# Designing a minibinder for RNA exonuclease 4

The target is RNA exonuclease 4 from Protostomia, possibly a single domain of it.

Target sequence: MHARKQTHTYTHTCIHTNKHTHAHRITKVLGMDCEMVGVGRHGADSILARVSLVNQYGQCIYDKFVKPTERVTDYRTNVSGVRPCHLEKGSDFKQVQREVYDLIKDKILVGHAIEHDLKVLFLDHPRKMIRDTSRFKPFRAVTGGG

Starting binder: DDDDDFDDDFSTSEIIKFIMIYFSVKLNQVRSQGPNASSFQIKELIETFKALLIFFKKEIEEKIKK

Predicted structure:
């Protein structure tokens, strides 16, 4: 498959490459999600493999795969969507970390169980600026019912 | 008990907005994969979305029931 074919949702920001320009407005509220791969024995430890950000309108402003800093022992593809070919073209971790830091600085950050995402990025973010959907009743009712 | 305090800081409309932003980032990630998107990720998104709709439908029905 060639990466030049795109859907409507990807036409100007997400073109199967590791780079997004700031084509869409960076808003005060951003959504973030990280995908991780397993390292170490039995893939027990997690490292960052992909970072995605959207603005408050759901428009993609950042989406990069990250070259692993350790040998990957479990791509976790079923849950992560990450395959070896993605990481071969991945961006440098320190570059991604800096770019993400600059984007999320002073922003309200929306995500799911987002402390895990911040952990693999080795970034911090003020608790008052975090909106963790995993803590809201609707998600607790549908996922944490036991 | 302390977990319930988190929702108290936000209106229902704000909570829905944040949840929709979360779905937007996940949807963009899955759509960027095109036909190679993980069926497990797609199924999980759909099931989660359906469960949330059921949750909010129940909340609305409980408010109407007097």
């Amino acid at each position: 498959m060639h990466a030049r074919k795109q859907t409507h949702t990807y036409t100007h920001t997400c073109i199967h490459t590791n780079k997004h320009t700031h084509a869409h407005r960076i808003t005060k509220v951003l959504g973030m999600d990280c995908e991780m791969v397993g390292v170490g024995r039995h893939g027990a430890d997690s490292i960052l493999a992909r970072v995605s950000l959207v603005n408050q309108y759901g428009q993609c402003i950042y989406d990069k795969f990250v070259k692993p800093t350790e040998r990957v022992t479990d791509y976790r593809t079923n849950v992560s969507g990450v395959r070896p070919c993605h990481l071969e073209k991945g961006s440098d971790f320190k570059q991604v970390q800096r770019e993400v830091y600059d984007l999320i600085k002073d922003k309200i950050l929306v995500g799911h169980a987002i402390e895990h995402d911040l952990k693999v990025l080795f970034l911090d973010h003020p608790r008052k600026m975090i909106r963790d959907t995993s803590r809201f009743k609707p998600f607790r009712a549908v996922t944490g019912g036991g | 008990d302390d977990d319930d305090d988190f929702d108290d800081d936000f209106s229902t409309s704000e909570i829905i907005k944040f949840i929709m932003i979360y779905f937007s980032v996940k949807l963009n990630q899955v759509r960027s994969q095109g036909p190679n998107a993980s069926s497990f990720q797609i199924k999980e998104l759909i099931e989660t979305f359906k469960a949330l709709l059921i949750f909010f439908k129940k909340e609305i029905e409980e408010k109407i029931k007097k």

Every structure here, and every gain, loss or neutral effect, is a computational estimate rather than a measurement.

## Around the target's Phe136 and Pro138

Problem: What does F6L+F10L+L52V do to the starting binder, our first reference?

Solution: The mutant ranks about the same and is not kept. In the first helix, Leu6 gives up Phe6's packing against target Arg135 and Phe136. Loop residue Leu10 keeps target Phe136 but loses Arg131, and third-helix Val52 leaves target Pro138, Phe139 and Val142. These larger side chains appear dispensable, though new second-helix contacts may compensate.

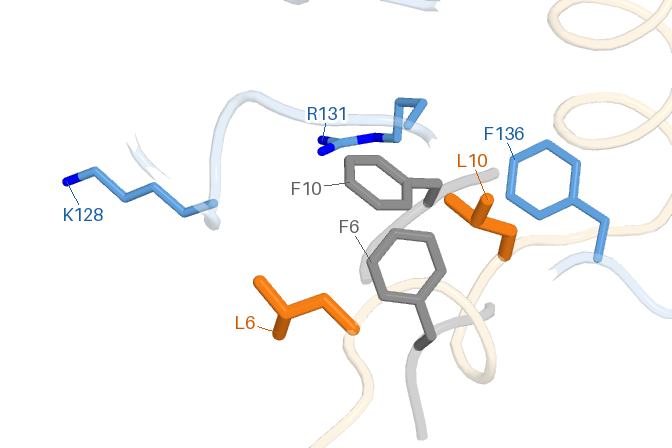
F6L+F10L near target Lys128, Arg131 and Phe136, with old side chains gray, new ones orange and target residues blue. Dashes in these pictures mark polar contacts in a single prediction; the description keeps to bonds found in a majority of the models.

Problem: How does F6M+A51R+F55I compare?

Solution: The calculation sees no real difference, so the reference stays. Met6 packs against target Arg131 instead of Arg135 and Phe136. In the third helix, Arg51 meets target Val142 as alanine does, while Ile55 keeps Pro138 but loses Ala141. This patch seems to accept varied side chains.

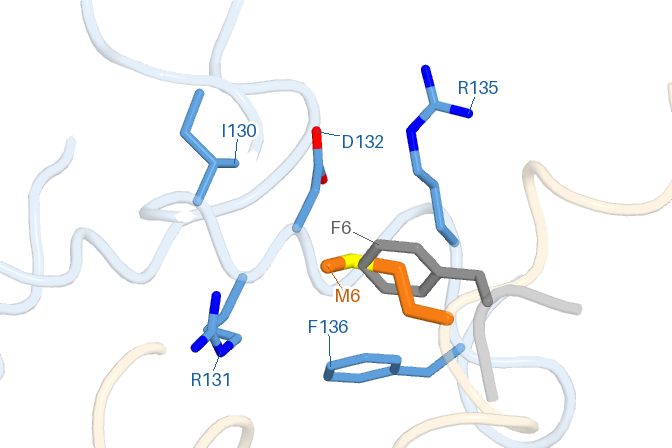
F6M near target Arg131, Arg135 and Phe136.

Problem: What follows from I15W+Q41T, in the second and third helices?

Solution: The pair is expected to hurt. Trp15 trades Ile15's contact with target Pro138 for Asp132, and the shorter Thr41 loses Gln41's hydrogen bond to the target's Val79 backbone. The binder shifts, and its Asp7 releases the target's Lys137 backbone. Either added bulk or lost reach could be responsible.

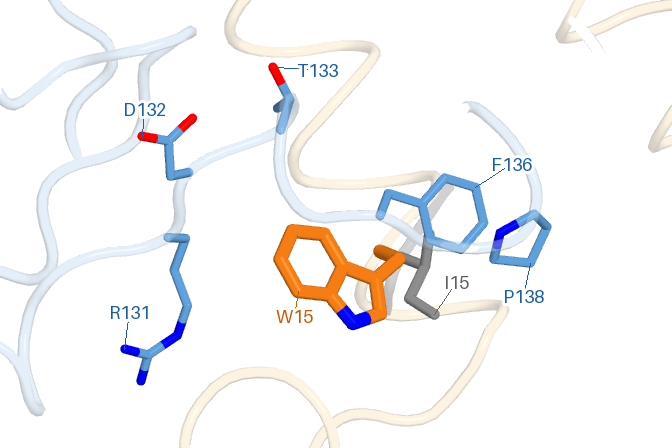
I15W near target Asp132, Phe136 and Pro138.

Problem: How does the third helix take T48M+A51P?

Solution: The modelled interaction is essentially unchanged, and neither substitution is kept. Met48 only grazes target Phe139, which Thr48 packs against, while position 51 moves from target Val142 to Pro138 and Phe139. Proline usually strains a helix, but its nonpolar packing may offset that here.

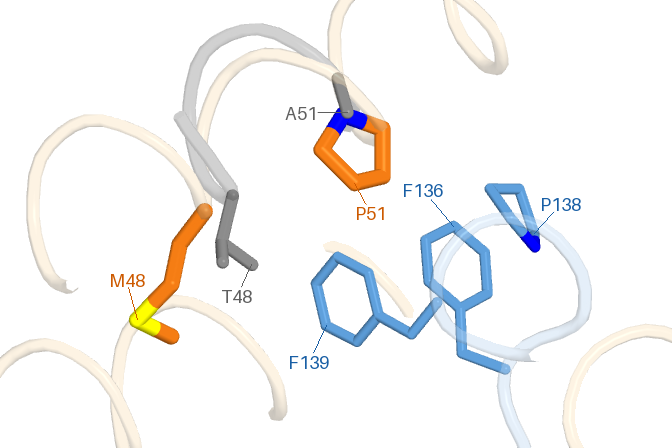
T48M+A51P near target Phe136, Pro138 and Phe139.

## The second helix and the target's strands

Problem: What happens with V25E+F56Y, in the second and third helices?

Solution: The mutant is strongly disfavored, and no reliable binding arrangement emerges. In the reference, Val25 nestles against target Met32, Asp33, Ser52 and Val54, while Phe56 meets Pro138. Burying a carboxylate beside Asp33 is probably costly, though Tyr56 cannot be excluded as a cause.

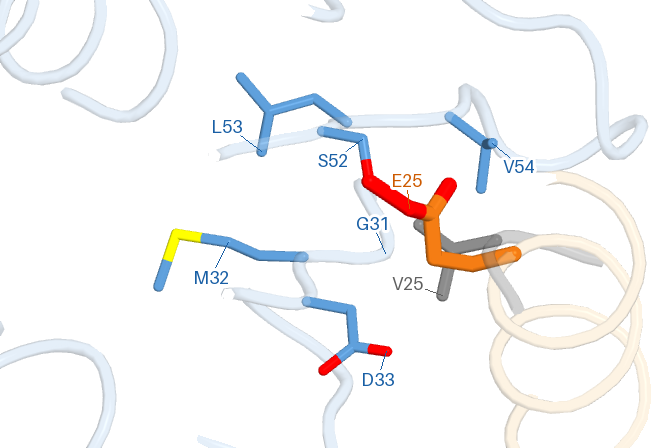
V25E near target Met32, Asp33, Ser52 and Val54.

Problem: What is the effect of D3W+V25H?

Solution: It is predicted to destabilize the complex greatly. First-helix Trp3 packs against target Lys137, where Asp3 merely brushes Arg135. Compared with valine, His25 adds target Gly31 and Leu53 but loses Ser52. A polar ring may fit poorly here despite touching more of the target.

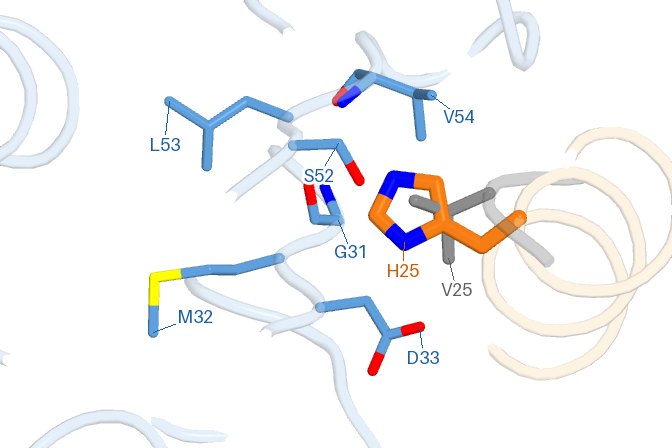
V25H near target Gly31, Met32, Asp33, Leu53 and Val54.

Problem: How does Q33M+G34Y fare at the end of the second helix?

Solution: It ranks worse. Met33 packs against target Gly81, which Gln33 only skims, and position 34 has no lasting contact either way. The binder shifts, and its Phe6 and Asp7 lose target Phe136. Replacing a flexible glycine might disturb the turn, but the local contacts do not explain the result.

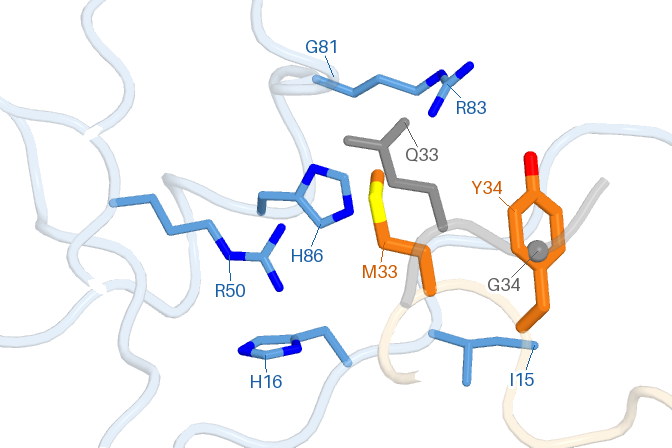
Q33M+G34Y near target Arg50, Gly81 and His86.

Problem: What does I21T+V25L+Q33K do, all within the second helix?

Solution: The modelled interaction gets much weaker, with no trustworthy placement of the binder. Threonine replaces the nonpolar Ile21 that rests on target Gln56 and Val110, leucine enlarges position 25, and lysine adds positive charge near target Arg50. The blame cannot be apportioned.

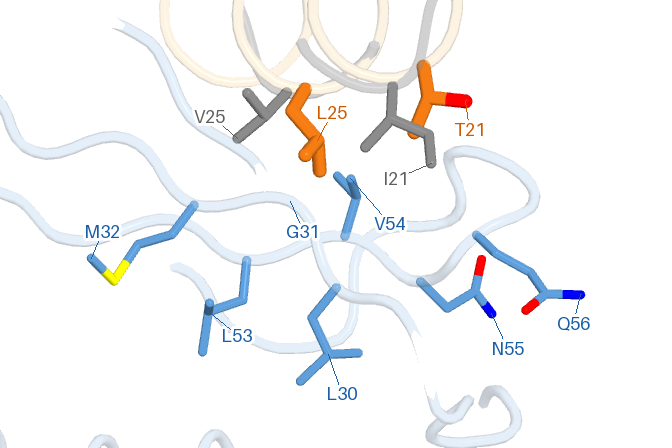
I21T+V25L near target Met32, Val54 and Gln56.

## Helix ends and the target's Arg50 to Gly81

Problem: What comes of F23L+P35L, in the second helix and the following loop?

Solution: The calculation favors it, and it becomes the reference. Neither leucine holds a steady target contact; before, Phe23 just grazes target Phe139 and Pro35 has no partner. Binder Gln33 now hydrogen-bonds to target Arg50. The benefit may be indirect, through the binder's shape, and neither substitution can claim it alone.

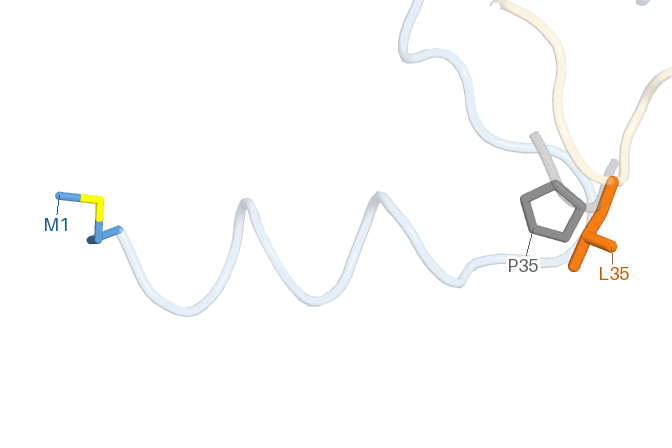
P35L with target Met1.

Problem: How does D3Y+Q33K compare with this reference?

Solution: It is expected to hurt. Tyr3 packs against target Arg135, whereas Asp3 hardly reaches Arg127. Lys33 loses Gln33's hydrogen bonds to target Arg50 and the Ser80 and Gly81 backbone. An amide both donates and accepts hydrogen bonds, so it plausibly suits this spot better than a positive charge.

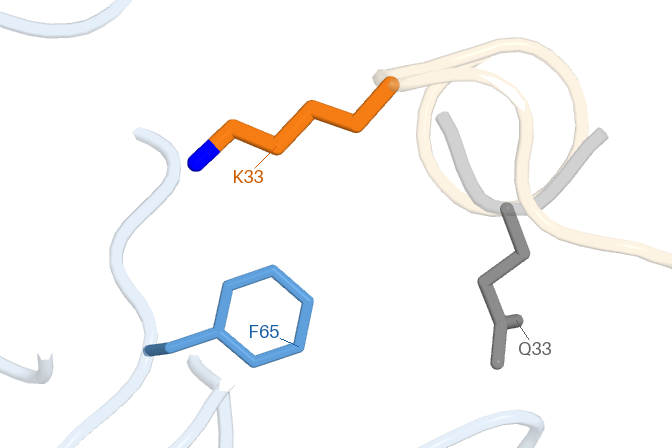
Q33K with target Phe65.

Problem: What does D8R+V25I+F40Y do, with a substitution in each helix?

Solution: The mutant is disfavored. Position 8 stays free of steady contacts, and Tyr40 loses Phe40's packing against target Val79. Ile25 gains target Gly31 but loses Ser52, while binder Lys26 and Gln29 stop packing against target Asp33. Either the extra carbon or the hydroxyl might upset the fit.

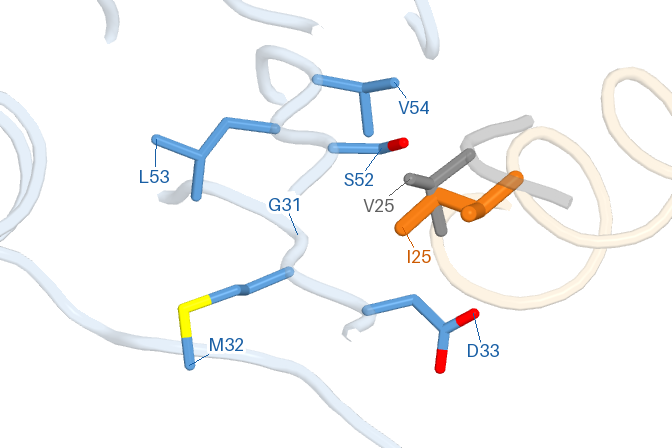
V25I near target Gly31, Met32, Asp33, Ser52 and Val54.

Problem: What happens when V25Y+Q41Y+I54F introduces aromatic rings?

Solution: It ranks far worse, and the model cannot place the binder with confidence. Besides Val25's snug fit, the substitutions remove Gln41, now hydrogen-bonded to the target's Ser80 backbone, and third-helix Ile54, which rests on target Pro138. Crowding at position 25 is plausible but not isolated.

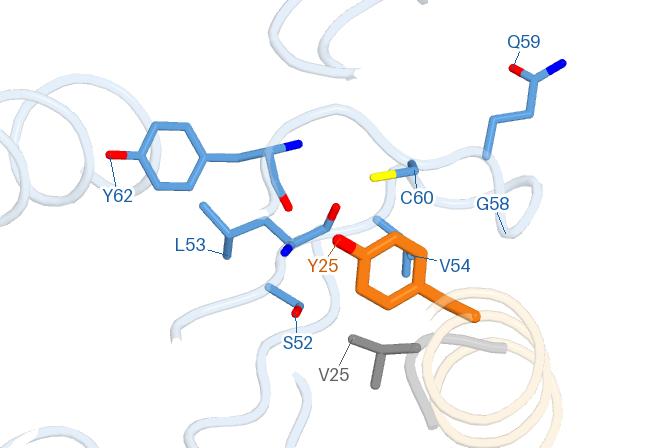
V25Y near target Ser52, Val54 and Cys60.

## From the target's Val110 to its Arg140

Problem: What is the effect of D3Y+I21T?

Solution: The modelled interaction gets weaker. Tyr3 again settles against target Arg135, while Thr21 keeps Val110 but loses Ile21's contact with target Gln56. The smaller, polar threonine probably covers this surface less well.

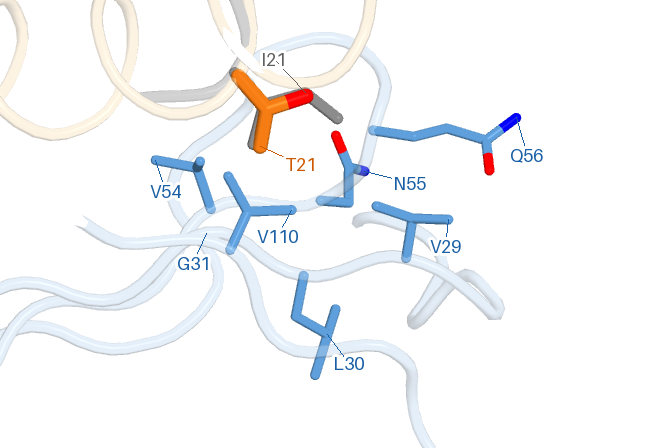
I21T near target Val29, Gln56 and Val110.

Problem: How does D3Y+F6Y+A51V fare?

Solution: It is predicted to stabilize the complex and becomes the reference. Tyr3 now packs against target Arg140. Tyr6 keeps Phe6's contact with target Arg135, adds Phe136 and hydrogen-bonds to the Asp132 backbone. Val51 covers target Pro138 as well as Phe139, which alanine already touches. Since D3Y also appears in disfavored mutants, the new hydrogen bond and fuller packing are appealing explanations, though neither is tested alone.

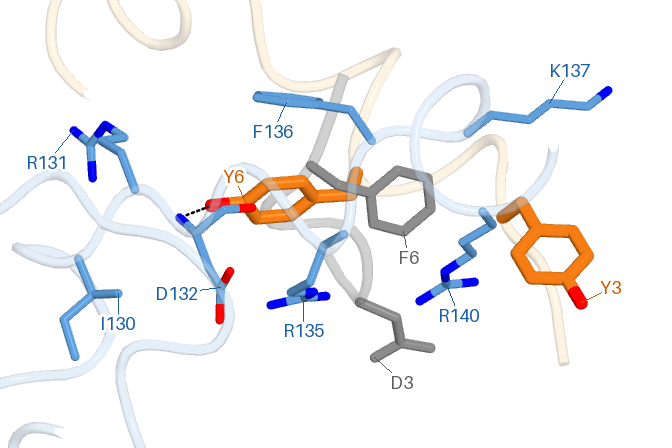
D3Y+F6Y near target Asp132, Arg135, Phe136 and Arg140.

Problem: What does D2Y+F18I do to this reference?

Solution: The ranking hardly moves, so the reference stays. Position 2, near the binder's terminus, has no stable partner either way. Second-helix Ile18 retains Phe18's packing against target Val110 and Arg131 and adds Phe136, suggesting that nonpolar character matters more than a ring.

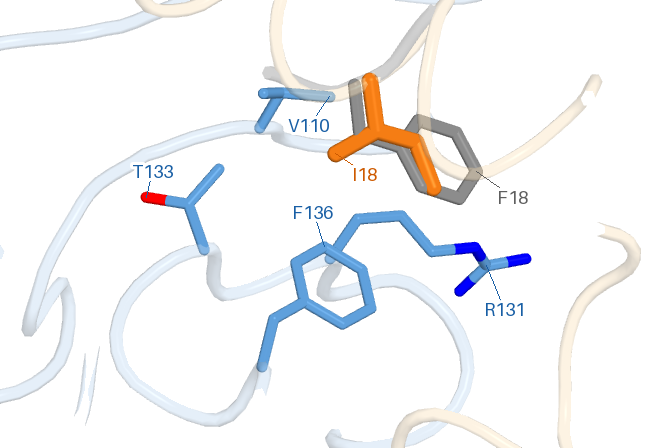
F18I near target Val110, Arg131 and Phe136.

Problem: How does V25L+N28H+E47L compare?

Solution: It is expected neither to help nor to hurt, and is set aside. Leu25 keeps valine's partners and adds target Gly31. Nearby, His28 swaps Asn28's hydrogen bond to the target's Gly58 backbone for one to Asp63. Third-helix Leu47 packs against target Val142, which glutamate only brushes. Leucine can thus fit at 25, at least in this company, so it need not explain the result of I21T+V25L+Q33K.

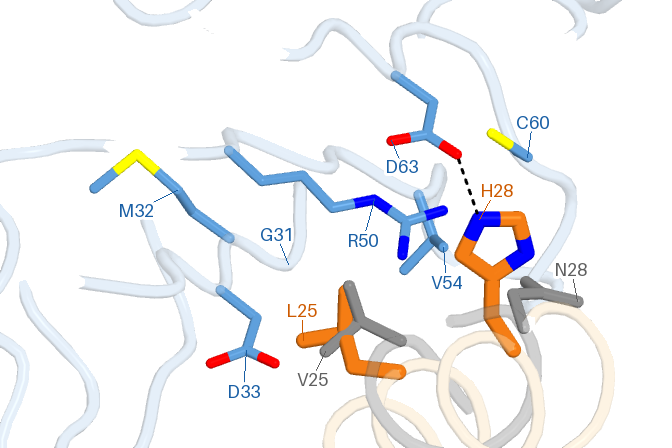
V25L+N28H near target Met32, Val54, Cys60 and Asp63.

Problem: What follows from I21T+V51M?

Solution: The calculation disfavors it. Thr21 again loses target Gln56. Met51 keeps valine's contacts with target Pro138 and Phe139, although binder Thr48 slips off Phe139. Every mutant containing I21T ranks worse, making it the likelier cause.

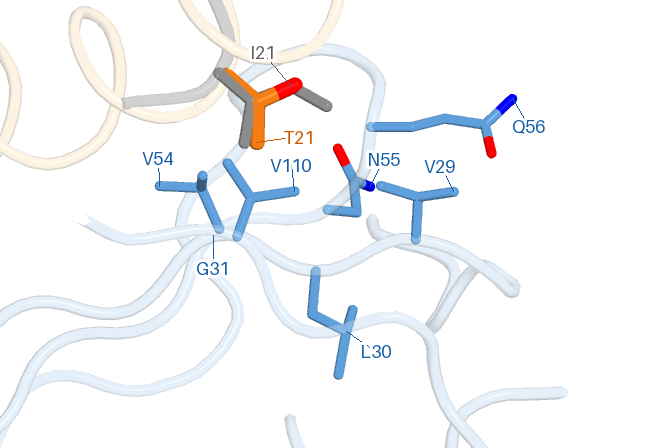
I21T near target Val54, Gln56 and Val110.

Problem: What happens with D2Y+F18I+S32T?

Solution: It ranks level with the reference and is not adopted. Tyr2 and Ile18 behave as before, and second-helix Thr32 preserves Ser32's hydrogen bond to target Arg50. Because D2Y+F18I is also neutral, either hydroxyl side chain seems to serve at 32.

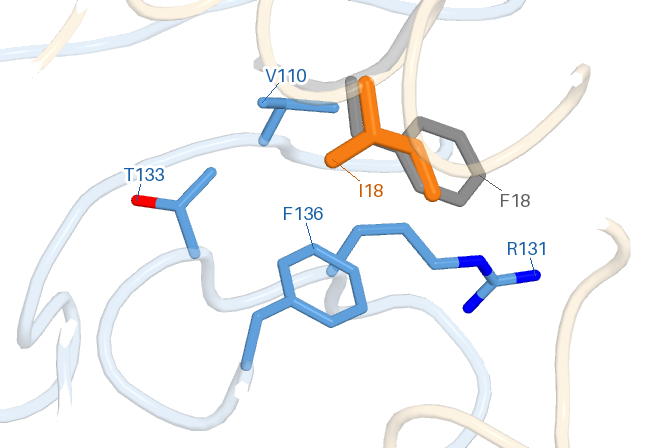
F18I near target Val110, Arg131, Thr133 and Phe136.

## The whole interface

The best design carries D3Y+F6Y+F23L+P35L+A51V. It ranks far better than the starting binder, and its interface is predicted with confidence.

Final sequence: DDYDDYDDDFSTSEIIKFIMIYLSVKLNQVRSQGLNASSFQIKELIETFKVLLIFFKKEIEEKIKK

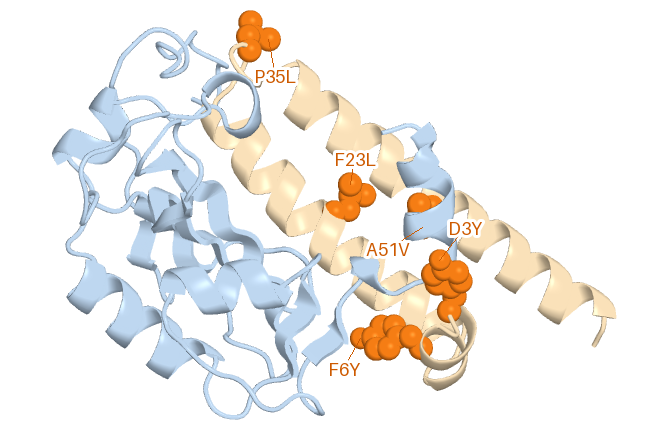
The final complex, with the target pale blue, the binder pale orange and side chains that differ from the start as orange spheres.

The predictions favor a second helix fitted closely to the target's strands. Binder position 25 suits a compact nonpolar side chain against target Met32, Asp33, Ser52 and Val54. Valine is retained, leucine is tolerated in one combination, and even isoleucine appears in a disfavored mutant. Position 21 prefers isoleucine to threonine, while 18 accepts phenylalanine or isoleucine.

Polar contacts surround this core. Binder Lys26 forms salt bridges with target Asp33 and Glu35, and Gln29 hydrogen-bonds to target Ser52, though neither position is varied. A hydroxyl at 32 pairs with target Arg50, and glutamines at 33 and 41 reach the target backbone around Ser80.

The target's surface from Arg135 to Arg140 is more forgiving. The best design offers it tyrosines at 3 and 6 and valine at 51, with leucines at 23 and 35 away from direct contact.

The calculations argue against charged or aromatic residues at 25, threonine at 21, and replacing Gln33 or Gln41. Because the substitutions come in combinations, these preferences remain inferences.